The target is a cupin domain protein: MKSHANFNDFSTQAMDDGFDEIIKKEWAPNLVIEKHTHPFDARVQVATGQVKLTLATGAQTFEAGQGFFIPRGTEHAEQYGPNGATFWVARKS

The starting binder is a nanobody, numbered sequentially along its chain: DVQLVESGGGLVQAGGSLRLSCAASGFTFSKYIMYWGRQAPGKGREWVSGISSRGNRTAYASSVKGRFTISRDNAKNTLYLQMNNLKPEDTALYYCARTEKIKGGTKDYWGQGTQVTVSS

Folding the sequences together gives this model.
């Protein structure tokens, strides 16, 4: 049985990799966030639930234990599953 | 023997400041990433701020960014947390931690903690 990364491990590794802000985000069930961008790089790990992430290159669903990276200025949209989601997020400006 | 001893906690009014210290011994302090965590009553542990071994990289939880400043003095084997503009939600047991990278994750060593209580 493998242990899962915890928030402390996520946060410490992100700091060591040059990210300067750490946040836990909670997302409502079935929430849809339309196409947008950020002026920062974002590293995300899904802690609970799931999200369908849509990029110019296509869509992919991420579940608990999976992660993704969104460079600054990258257009993306999000569609959250029926149980919402909790994310661990690190930002680099 | 790894030892981490926190100090500087206490009771303070909202809007006030405290400076926490963590005295380290039993290892080469300057080789290790360090962080501060906290645990409020009835809540899980929360990562607050981390600092690289040389002190040139830092990160903060969004809840404290702009109010707290982490620092270290490798010559004195001491980690610090300057906490300004304290709020009642900052009330917690604060502990410093040494993180060691291992295969598949990290291994943390913790101090006993120092209590910070912020009254409204």
């Amino acid at each position: 049985m493998k242990s899962h990364a915890n928030f402390n491990d996520f946060s410490t590794q992100a700091m060591d990799d040059g990210f300067d802000e750490i946040i836990k985000k909670e997302w409502a069930p079935n929430l849809v966030i339309e196409k947008h961008t950020h002026p920062f790089d974002a590293r995300v790990q899904v802690a609970t639930g799931q999200v369908k992430l849509t990029l110019a290159t296509g869509a992919q669903t991420f579940e608990a234990g999976q992660g993704f990276f969104i460079p600054r200025g990258t257009e993306h949209a999000e569609q959250y599953g029926p149980n919402g989601a909790t994310f661990w997020v690190a930002r680099k400006s | 023997d790894v030892q981490l001893v926190e100090s500087g906690g206490g009771l303070v009014q909202a809007g006030g400041s405290l400076r926490l210290s963590c005295a380290a011994s039993g290892f080469t302090f300057s080789k290790y990433i360090m962080y501060w965590g906290r645990q409020a009553p009835g809540k899980g542990r929360e990562w607050v701020s981390g600092i690289s071994s040389r002190g040139n990289r830092t990160a903060y939880a969004s809840s404290v960014k702009g109010r707290f400043t982490i620092s270290r003095d490798n010559a004195k084997n001491t980690l610090y947390l300057q906490m300004n503009n304290l709020k009642p939600e900052d009330t917690a047991l604060y502990y410093c931690a040494r993180t060691e990278k291992i295969k598949g994750g990290t291994k943390d060593y913790w101090g006993q903690g120092t209590q910070v209580t912020v009254s409204s």

All structures and binding effects here were computed, and would need experiments to confirm them.

The first design, T58A+K101N, had severely impaired predicted binding compared with the start. The binder's K101, in CDR3, had formed a salt bridge with target D16, while T58, in CDR2, only grazed target M15, F19 and D20. Losing the charge pair was a plausible cause, but the substitutions came together and the variant could not be placed reliably on the target. The starting sequence remained the working design.

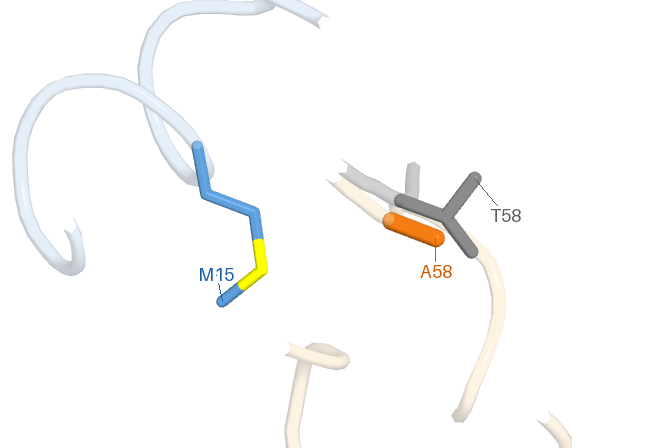
T58A beside target M15, with the old side chain in gray, the new one in orange and the target in blue. These views use one predicted model apiece and draw its polar contacts as dashes; the text goes by what most predictions agree on, which may be fewer bonds.

Next came R57L+D108T, which sharply lowered the predicted affinity. The binder's R57, in CDR2, had hydrogen-bonded to the backbone of target D16, something a leucine side chain cannot do. Its D108, in CDR3, had only brushed target N8. No dependable complex emerged to show which change mattered, and the pair was dropped.

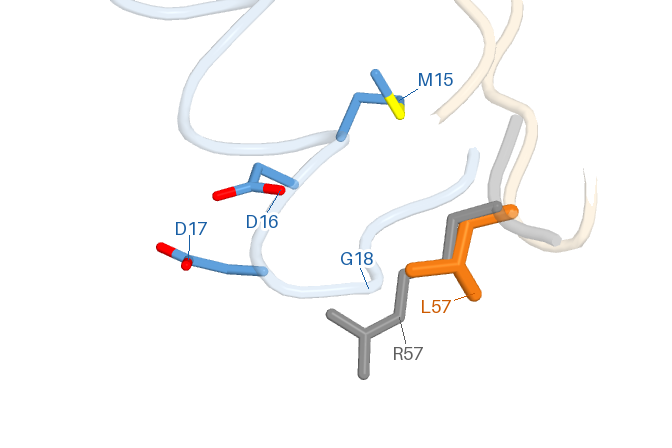
R57L near target M15, D16, D17 and G18.

A59L alone was expected to make binding weaker. In CDR2, alanine had rested against target M15 and D20, and the larger leucine also reached S11, F19, E21 and I22. Elsewhere, the binder's I33 shifted from target D16 to M15, and its Y35 and W47 stopped packing against target N8, although its D108 gained a hydrogen bond there. Those shifts may have cost more than the extra contact returned, and the working design stayed as it was.

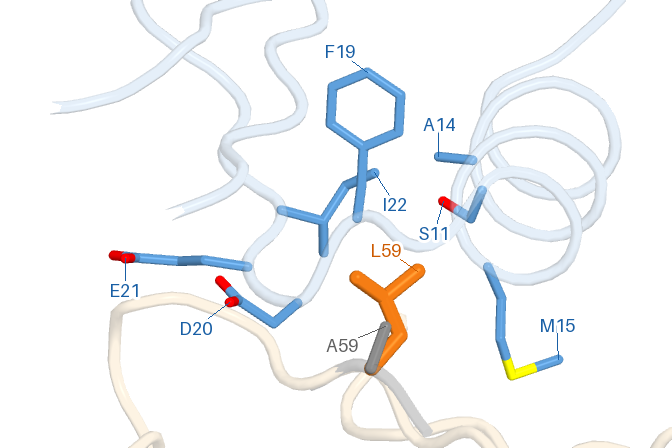
A59L among target S11, M15 and F19 through I22.

Carrying I51V+K101R+D108W, the binder was predicted to bind far worse than the working design. Its position 51, in CDR2, stayed marginal to target M15. Arginine at 101 hydrogen-bonded to target Q13 in place of lysine's salt bridge with D16, so keeping the charge did not keep the pairing. The new tryptophan lay against target N8 and hydrogen-bonded to D9, while the binder's Y35 lost its hold on N8. Either disturbance could have contributed, and none of the substitutions was kept.

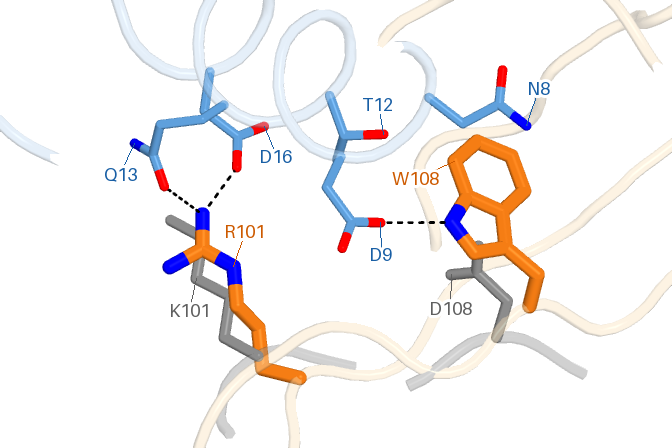
D108W and K101R with target N8, D9, T12, Q13 and D16.

With I33R+A59L+D108T, the modelled interaction benefited. In CDR1, isoleucine had simply leaned on the acidic target D16, whereas arginine formed a salt bridge with it and packed against target T12 and M15. The binder's L59 spread across target S11, M15, D20, E21 and I22, and its T108 stayed at the fringe of target N8. Since A59L alone had hurt, the new charge pair was an attractive explanation, though it was never isolated. This became the working design.

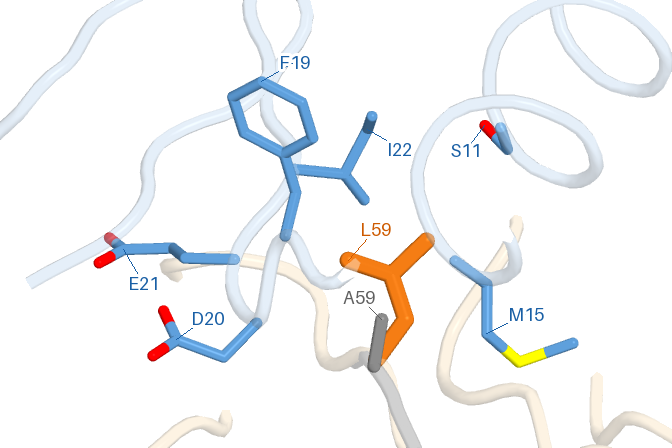
A59L with target S11, M15 and F19 through I22.

In terms of predicted binding, the G50Q+R57W design was badly impaired. The binder's G50, in CDR2, had sat just within reach of target M15, and its R57 had lain against M15 and D16. Added bulk may have crowded this part of the target helix, but there was no trustworthy pose to check. Both substitutions were discarded.

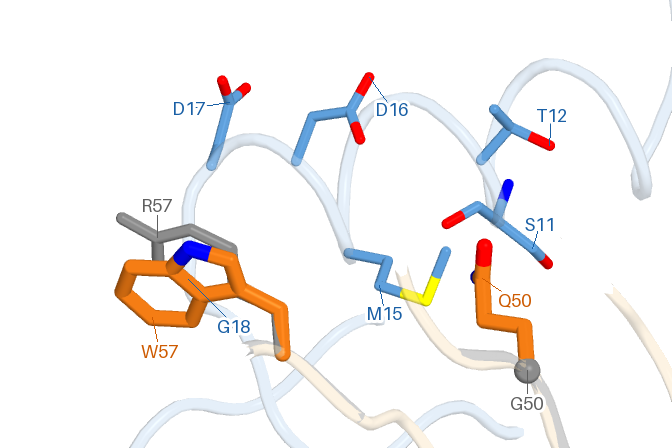
R57W and G50Q laid onto the earlier design's pose, near target S11, T12, M15 and D16.

Then came Y35F+G50D+S52I, and computed affinity fell far below that of the working design. The binder's Y35, in CDR1, had no lasting target contact at this stage, and its G50 and S52 only skimmed target M15. The variant had no convincing placement and was set aside. Both designs that replaced G50 fared badly, suggesting little room there, though each carried other changes.

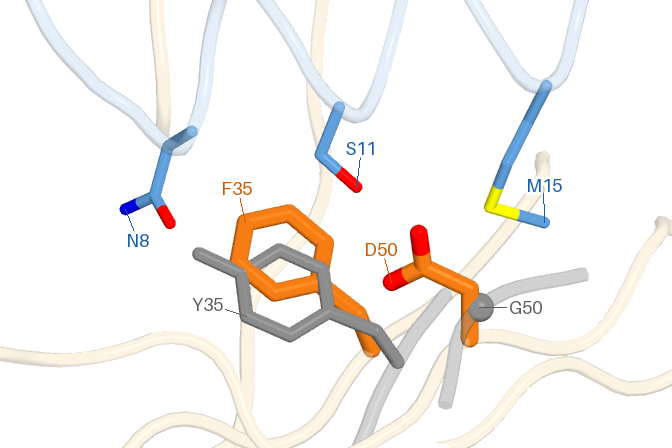
Y35F and G50D near target N8, S11 and M15.

There was reason to expect stronger binding from T99V. This CDR3 substitution swapped a hydroxyl for a methyl group, and both side chains made only glancing contact with target T12. The binder's T106, however, gained packing against T12. Valine may have helped the loop settle against the helix, although its own contacts explained little. T99V joined the working design.

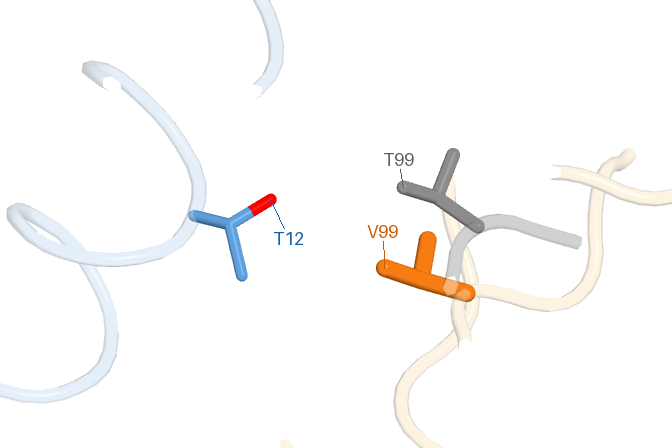
T99V beside target T12.

With Y35I+T58I, the binder was predicted to bind better than the working design. Its position 35 gave up a faint contact with target N8, position 58 remained at the edge of target M15, F19 and D20, and R57 stopped packing against target D16. These contacts did not explain the gain. Both isoleucines were carried forward.

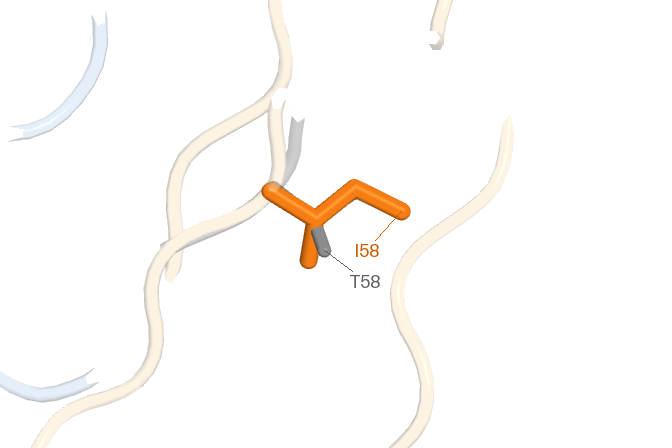
T58I, with no target residue close enough to be drawn.

The computed interaction suffered greatly under R33Y+L59A+K101S. Tyrosine at 33 offered target D16 a hydrogen bond in place of a salt bridge. Serine at 101 lost lysine's salt bridge to D16, along with its contacts to target T12 and Q13, and alanine at 59 no longer reached target S11, E21 or I22. Charge pairing and packing were lost together, so their shares could not be separated. The working design stood.

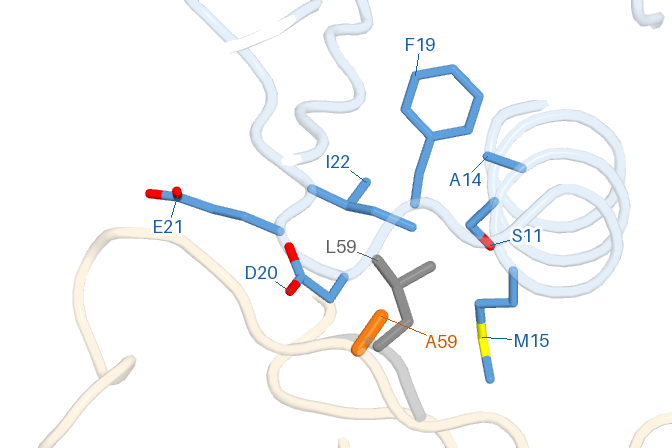
L59A among target S11, M15 and F19 through I22.

The L59R design was heavily impaired in predicted binding and was not kept. Leucine had covered a patch that included the hydrophobic target residues M15 and I22. Arginine might have seemed a match for neighboring D20 and E21, yet it yielded no reliable complex. The patch probably could not accommodate such a long, charged side chain.

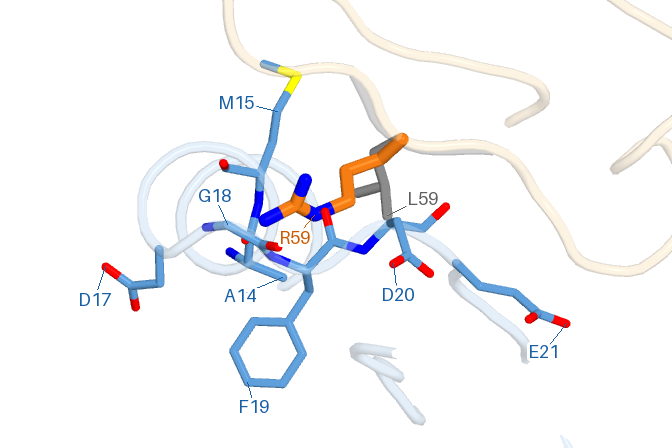
L59R laid onto the earlier design's pose, near target M15, F19, D20 and E21.

G104R neither raised nor lowered the predicted affinity appreciably. Glycine at this CDR3 position had hardly met target D9, and arginine did no more, forming no salt bridge. An opposite charge nearby was apparently not enough, and the working design kept its glycine.

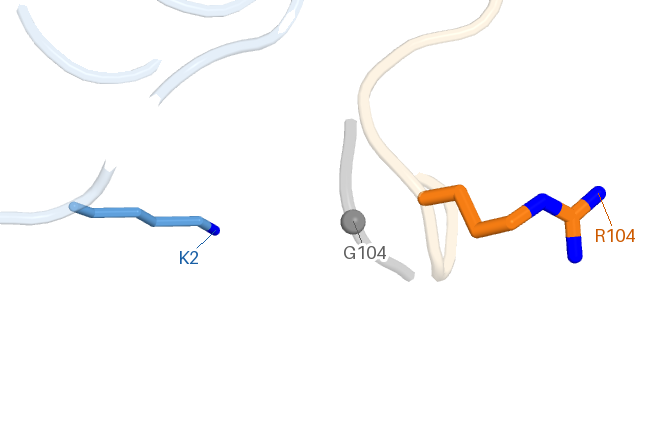
G104R with target K2.

R33K+T106Q was expected to make binding much weaker. Lysine at 33 preserved the salt bridge with target D16. Glutamine at 106, in CDR3, still packed against target D9 and T12 and hydrogen-bonded to both, but a backbone hydrogen bond to D9 disappeared. With so much retained, the contacts did not account for a drop this large, and neither substitution was adopted.

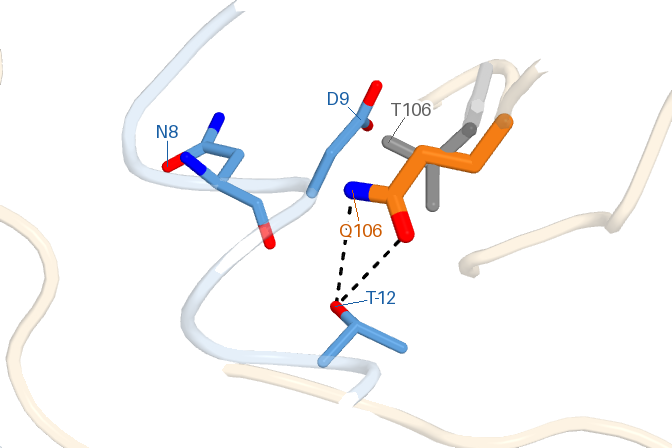
T106Q beside target N8, D9 and T12.

Carrying R57N+G104W, the binder was predicted to bind much like the working design. Its R57 had rested on target M15 and G18, while asparagine kept the M15 contact and hydrogen-bonded to the backbone of M15 and D16, perhaps an even trade. Tryptophan at 104 found no stable partner on the target. The working design was retained.

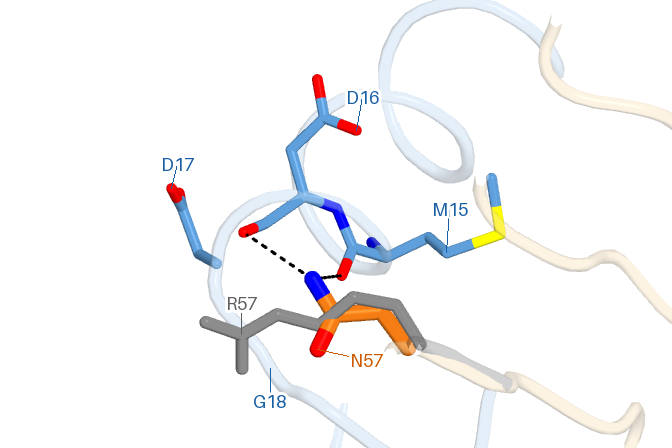
R57N near target M15, D16, D17 and G18.

The modelled interaction suffered badly with R57Y+I58Y+L59R. These consecutive CDR2 positions had faced the target around M15, with L59 making the broadest contact. No credible binding arrangement was found, and the design was dropped. L59R had been very damaging alone, so little could be learned about the tyrosines.

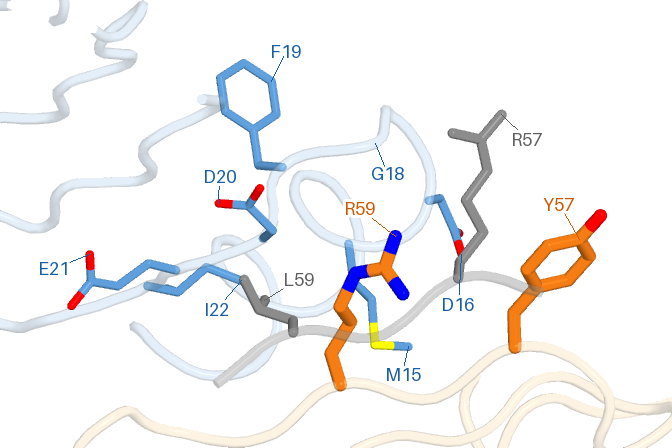
L59R and R57Y with target M15, D16 and G18 through I22.

For L59Y, predicted binding was greatly impaired. Leucine had fitted against target S11, M15 and D20 through I22, whereas the tyrosine variant could not be positioned with confidence. Its rigid ring was probably too large for the space, in line with the result for arginine, and leucine stayed.

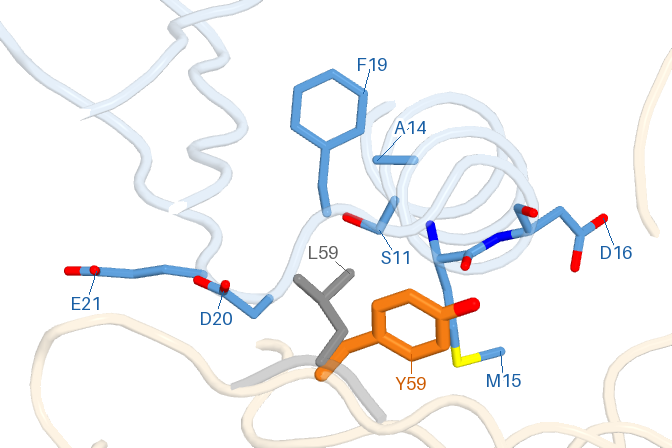
L59Y laid onto the earlier design's pose, near target S11, M15, F19 and D20.

The best design overall carried I33R+Y35I+T58I+A59L+T99V+D108T. It had a confidently modelled interface and was predicted to bind far better than the start.

Its sequence was: DVQLVESGGGLVQAGGSLRLSCAASGFTFSKYRMIWGRQAPGKGREWVSGISSRGNRILYASSVKGRFTISRDNAKNTLYLQMNNLKPEDTALYYCARVEKIKGGTKTYWGQGTQVTVSS

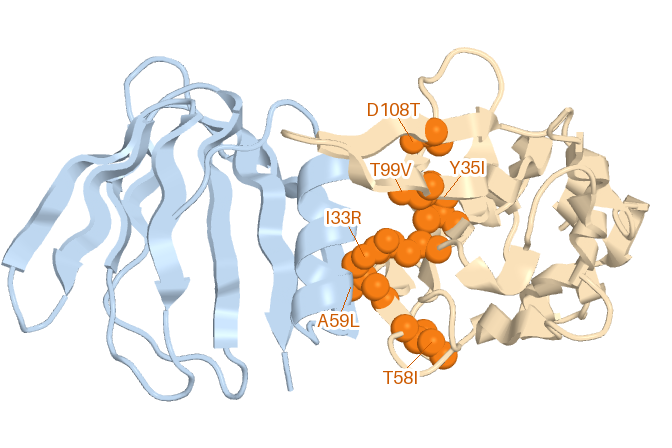
The final complex, with the target in pale blue, the binder in pale orange and the side chains that differ from the start as orange spheres.

Along the target's helix, the predictions favored positive charge around D16, supplied by the binder's R33 and K101, together with a threonine at 106 hydrogen-bonding to target D9. Every design that replaced one of these fared far worse, even with a similar side chain, though always alongside other substitutions. Along the target's strand, the binder's Y60 and S62 paired backbone to backbone with the stretch from D20 to I22, and its K65 formed salt bridges with D20 and E21. The binder's aromatic W47 covered target F7, S11 and I22. These framework residues were never varied, so their importance was inferred from contacts alone.

Between helix and strand, the predictions favored a medium-sized hydrophobic side chain at binder position 59, with the caveat that leucine hurt on its own and entered only in company with R33 and T108. They also favored valine at 99 and the isoleucine pair at 35 and 58, tolerated changes at 104, and accepted arginine or asparagine at 57. The clearest things to avoid were arginine or tyrosine at 59, followed more tentatively by replacing the binder's G50 or giving up a salt bridge to target D16.